Designing a nanobody against a DUF6950 protein

The chemical problem at this site is how to cover a mostly helical surface where leucines and alanines lie among charged residues. A binder has to bury the greasy patches without stranding a charge away from water. The target is a DUF6950 domain-containing protein from Brevundimonas, and the binder is a nanobody. All structures and binding outcomes here are computer predictions rather than measurements.

Target sequence: MLDAFLETMAATPFVDGESDCALTLADWVMVATGFPDPASHLRGRYSTALQRERLVRAKGGLHAVVAECALLAGLRPASQPARGDVGTLRMGRQVLAGICTGQRWAVKSSRGVDVFFPDSVIFAWRVPHG

Starting nanobody: QVQLVESGGGLVQAGGSLRLSCAASGRTDGINLMGWFRQAPGKEREFVAVVHFVLDTEDYAHSVKGRFTISRDNAKNTVYLQMNSLKPEDTAVYYCAVLKIESPESYFQYWGQGTQVTVSS

Folding the sequences together gives this model.
């Protein structure tokens, strides 16, 4: 399930407000759980990087955006991330949103999907999946 | 610390209406969202309706859209859930929830004790 999703994620163009780093996490949660879209309040609300950055800043940062979506999806905190979990990551001075692949994390960006070891995991949520 | 007090639950016949309220008190600065979740016996807790404080917008679960309306009284740190055209499937304990974010590493969820809503056929 996750491998097939990651292939789709890599093949899908990055589009602000449709398929971007945060919305890709919501897509995974929907596929994995079958629950309603936890990011329905975000989709179509922005269409440029500048609009996205303004919305994210207004909400208190990317970490706040991801935490809100996790609550709406009913996800519980995961102190030890496992394959399929979603979270916020630190890489240098950046906060990134990603999906745990086991020991590494997959992140969607305008350049595609990168899989790497982050400097640290800021916070993670358990995504139940079959 | 945020304390949440729900009220307005009860027994109602199908097609009827109820209005739930949730008052937040304590350290209420920095709330990101506030709203309602519900849990029916033997089921997982599910999203019902929220107010997104920064955007000042509302969002609803598909199953309640058009029947339920969430609203906010900023002066009282209170949200209301107007539930119309109630169905037996709406029977659940309704929980008020708040998400508060103090820093990139500090996420706090606060939950009320819940209020029972029972819709008889």

Numbering runs sequentially along each chain, with no antibody scheme. Every swap is in the binder, and each mutant is compared with the parent sequence, meaning the best design so far.

We begin with Y107T in CDR3, where the tyrosine rests against the target's H63, A67, F123 and W125. Put simply, the swap is predicted to make the binder stick more tightly. Threonine keeps contact with F123 and hydrogen-bonds to H63, while binder H52 gains contact with target E68. A small polar side chain may let the loop settle better. This mutant becomes the parent sequence.

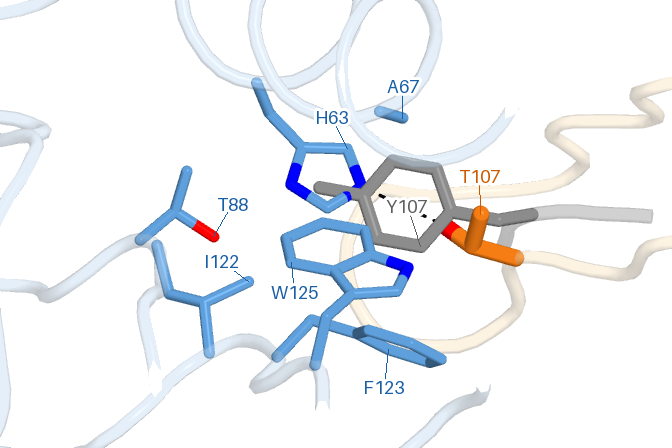
Y107T near target H63, A67, F123 and W125, with the old side chain gray, the new one orange and target residues blue. Each close-up shows one of several predicted models, with close polar atoms joined by dashes; some don't hold up in repeat predictions, and the text doesn't count them.

L99H replaces a CDR3 leucine that lies against target A67 and E68. The binder bearing it is expected to stick far worse than the parent. No reliable bound arrangement emerges, so new contacts cannot be read. A polar ring probably fits poorly where leucine covers the helix. Leucine stays.

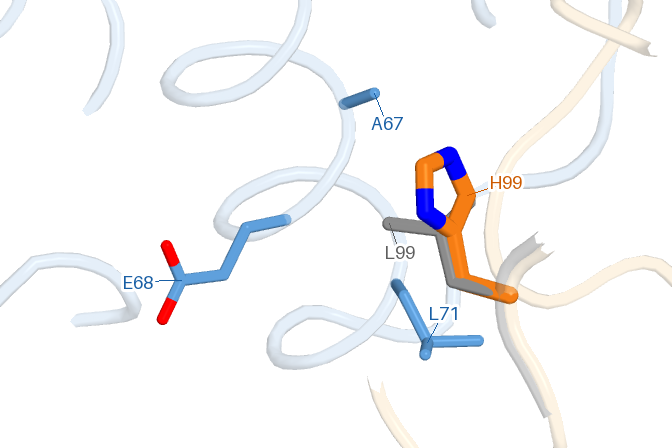
L99H overlaid on the parent's pose, with target A67, E68 and L71.

L33Y changes a CDR1 leucine that leans on target E68. Taken alone, this variant is predicted to bind much less tightly than the parent. Its placement is uncertain, and crowding by the larger ring is a plausible cause. The swap is dropped.

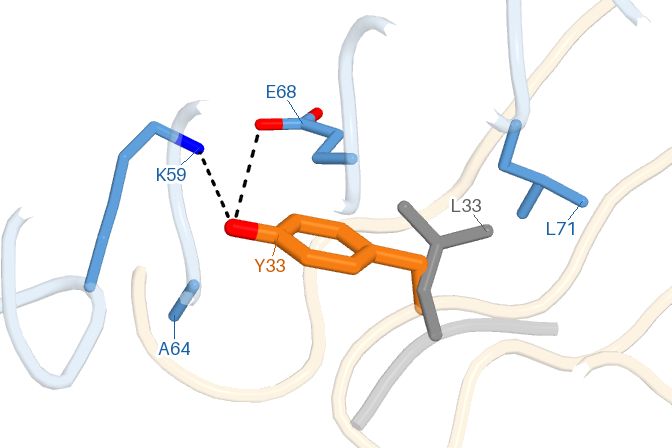
L33Y beside target K59, A64, E68 and L71.

The next mutant combines L55M and V98M. Binder L55, in CDR2, touches target A58 and K59, while V98 in CDR3 has no lasting contact. The pair is predicted to leave binding about as it was. M55 keeps only A58, and M98 just grazes target L71. Neither methionine seems to bury much new surface, and neither is kept.

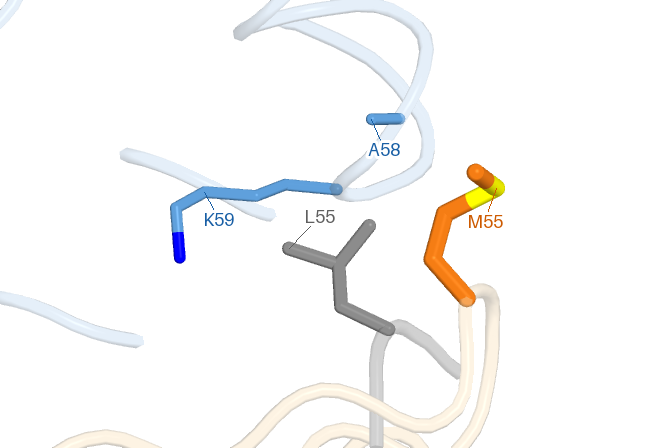
L55M beside target A58 and K59.

Now consider L55Y with I101V. The leucine meets target A58 and K59, and the CDR3 isoleucine meets H63 and A64. The binder bearing both is expected to stick far worse than the parent. Y55 retains the leucine's partners, and V101 keeps A64 but loses H63. Such modest changes do not explain so large a drop. The parent stands.

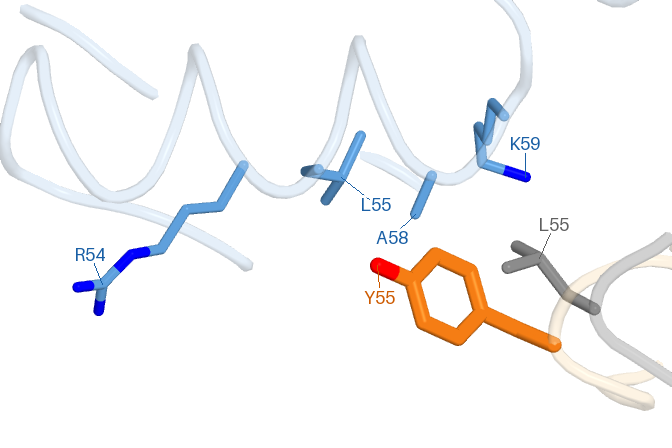
L55Y among target R54, L55, A58 and K59.

L99V comes paired with E105N. L99 covers target A67 and E68, while E105 in CDR3 forms a salt bridge with target R90 and touches I122. This variant is computed to bind much less tightly, and the model cannot place it with confidence. Valine has less reach and asparagine has no charge, so either could be responsible. Both are discarded.

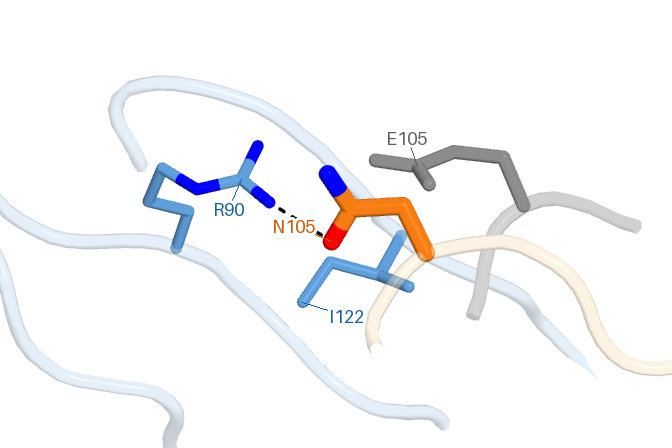
E105N beside target R90 and I122.

A97Y and E105Y alter an alanine at the base of CDR3, which has no regular target partner, and the glutamate that pairs with R90. Together they are predicted to loosen binding greatly. No dependable complex results. Tyrosine cannot supply the salt bridge, but bulk at 97 could also disturb the nanobody's own packing. The parent is unchanged.

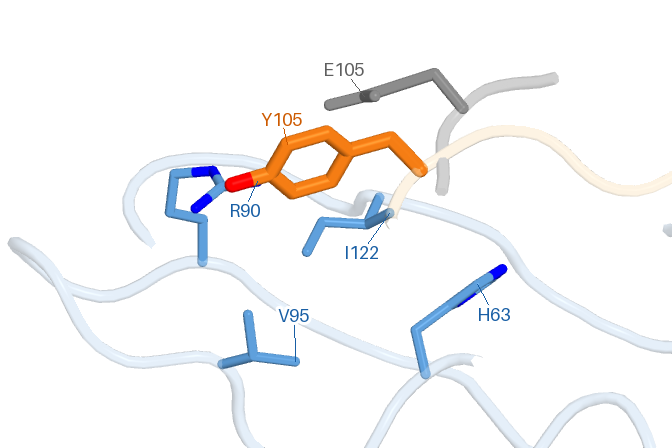
E105Y overlaid on the parent's pose, with target H63, R90, V95 and I122.

Another mutant joins L55I to P104N. The leucine sits on target A58 and K59, and the CDR3 proline rests on H63, hydrogen-bonding to it through the backbone. This binder is expected to stick about as well as the parent. I55 keeps the same partners, while N104 makes no persistent contact, which suggests that the proline's contact is dispensable. Neither swap is adopted.

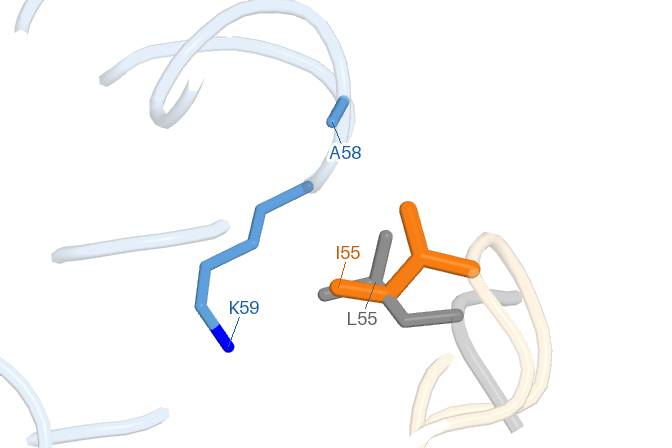
L55I beside target A58 and K59.

L33Y and L99N together replace the leucines lying on target E68 and, for L99, A67. The variant is predicted to bind far less tightly than the parent, and it has no convincing docked position. Since L33Y by itself already gives a large predicted loss, we learn little about asparagine. Both leucines remain.

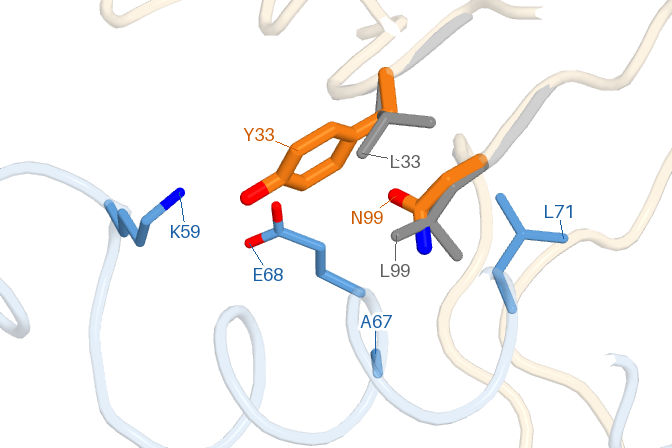
L33Y and L99N overlaid on the parent's pose, with target K59, A67, E68 and L71.

With L33M and E105L, the residues changed are the leucine on target E68 and the glutamate on R90 and I122. In short, the pair makes predicted binding much weaker. M33 still reaches E68, but L105 only brushes target V121 and I122. The missing salt bridge is the likelier cause, although methionine is not cleared. The mutant is set aside.

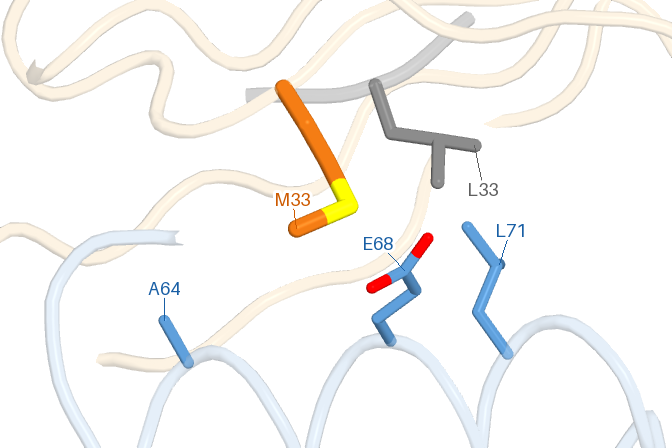
L33M beside target A64, E68 and L71.

A97K and P104V change the alanine that lacks a steady partner and the proline on target H63. The binder bearing them is expected to stick far worse, and its position is unresolved. Because the P104N mutant tolerates losing proline, suspicion falls on the long, charged lysine, though valine could also distort the loop. Neither is retained.

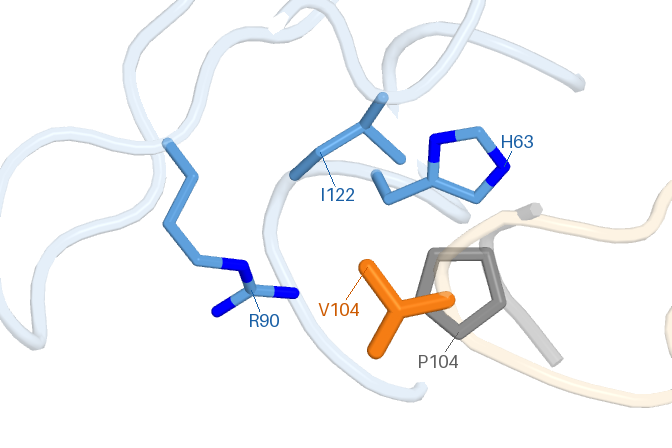
P104V overlaid on the parent's pose, with target H63, R90 and I122.

L55Y now appears by itself, replacing the leucine on target A58 and K59. Taken alone, this variant is computed to bind about as tightly as the parent. Tyrosine touches target R57 and A58 and hydrogen-bonds to the R57 backbone. Binder D59 gains a salt bridge with target K59, while binder V50 loses target L72, so gains and losses may cancel. The earlier drop therefore seems to require I101V, alone or in combination. The parent is kept.

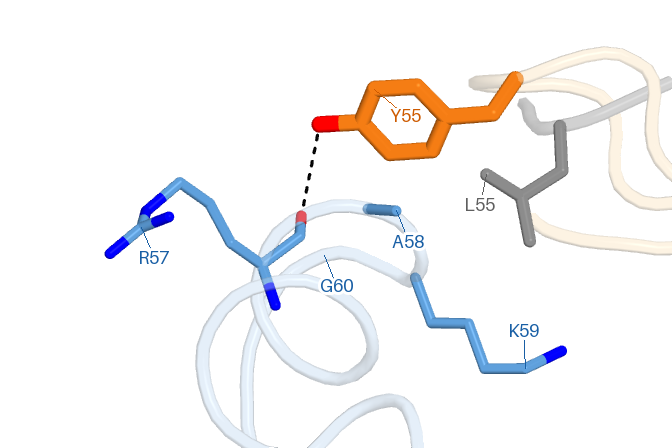
L55Y beside target R57, A58, K59 and G60.

N32L is combined with Q109E. N32 in CDR1 only skims target K59 and A64, while Q109 in CDR3 lies on L71 and hydrogen-bonds to the L75 backbone. The two swaps are predicted to make the binder stick more tightly. L32 settles against K59, A64 and E68, and E109 keeps L71 without the hydrogen bond. The binder also shifts, bringing its L33, H52 and V54 onto target L72, H41 and A58, respectively, and costing H52 its hydrogen bonds. Better nonpolar coverage may explain the gain, but neither swap is isolated. This is the new parent sequence.

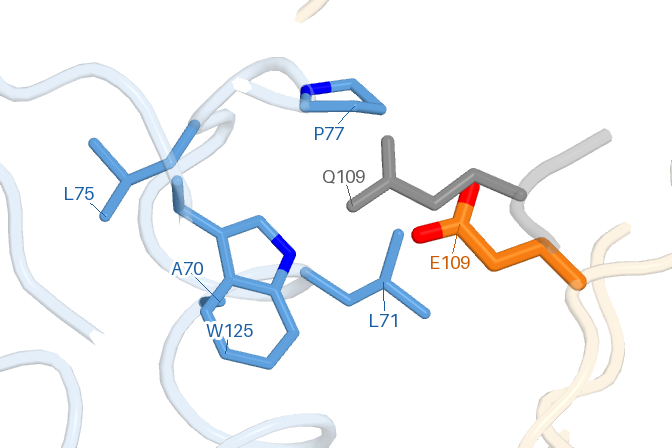
Q109E among target A70, L71, L75, P77 and W125.

G30N comes with I101V. The CDR1 glycine has no stable contact, and I101 in the shifted pose touches target G60. The binder bearing both is expected to stick better than the parent. N30 stays clear of the target, V101 lightly touches K59, G60 and A64, and binder H52 regains a hydrogen bond to E68. The benefit may be indirect, and the contrast with the earlier I101V mutant suggests that context matters. Both swaps join the parent.

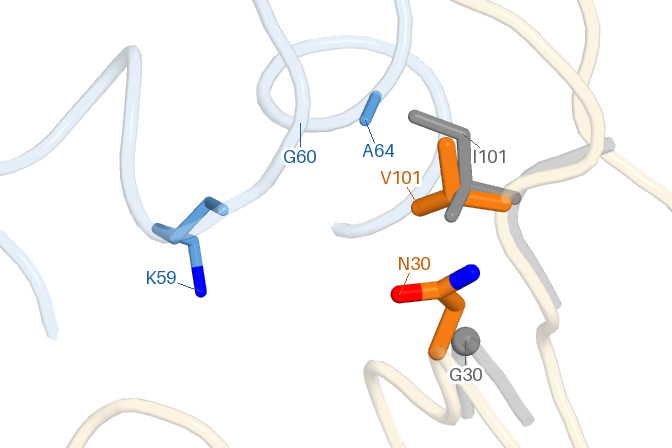
I101V and G30N, with target K59, G60 and A64.

V101Q replaces the valine that grazes target K59, G60 and A64. This variant is predicted to bind less tightly than the parent. Glutamine touches G60 and hydrogen-bonds to its backbone, but binder L32 loses K59, H52 loses its bond to E68, and L33 trades L72 for L71. The new bond apparently does not pay for the rearrangement, so valine stays.

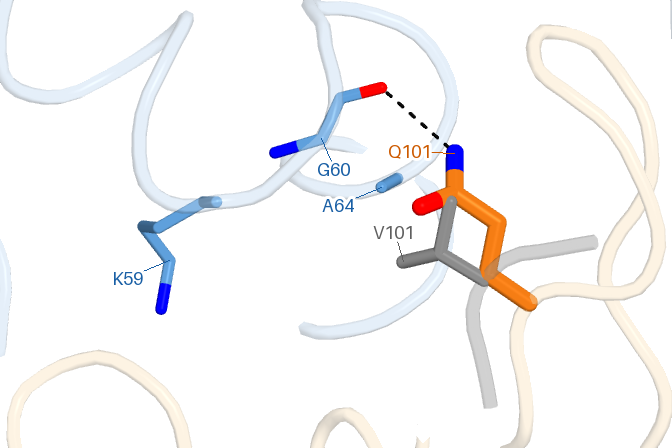
V101Q beside target K59, G60 and A64.

The best design overall carries G30N, N32L, I101V, Y107T and Q109E. It is predicted to bind far better than the start, with a confidently modelled interface.

Final nanobody: QVQLVESGGGLVQAGGSLRLSCAASGRTDNILLMGWFRQAPGKEREFVAVVHFVLDTEDYAHSVKGRFTISRDNAKNTVYLQMNSLKPEDTAVYYCAVLKVESPESTFEYWGQGTQVTVSS

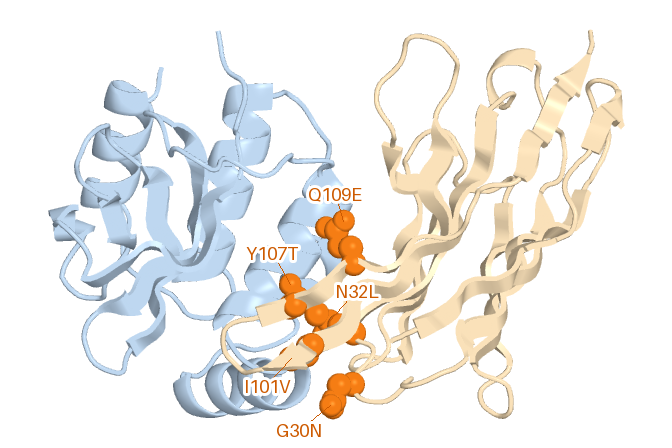
The final complex, with the target pale blue, the binder pale orange and side chains that differ from the start as orange spheres.

For this target, the predictions favor nonpolar coverage of the helical face from A64 to L72. Binder leucines at 32, 33 and 99 supply much of it, with F37, F47, V50 and W111 covering target L71 and L72. Around them, the favored design has H52 hydrogen-bonding to target E68, a small threonine at 107 against A64 and A67, and a glutamate at 105 pairing with R90. Position 55 accepts several side chains, and 101 prefers valine to glutamine in the final setting. The predictions argue against tyrosine at 33 and histidine at 99. They also caution against bulk at 97 and losing the charge at 105, although those changes appear only in paired swaps.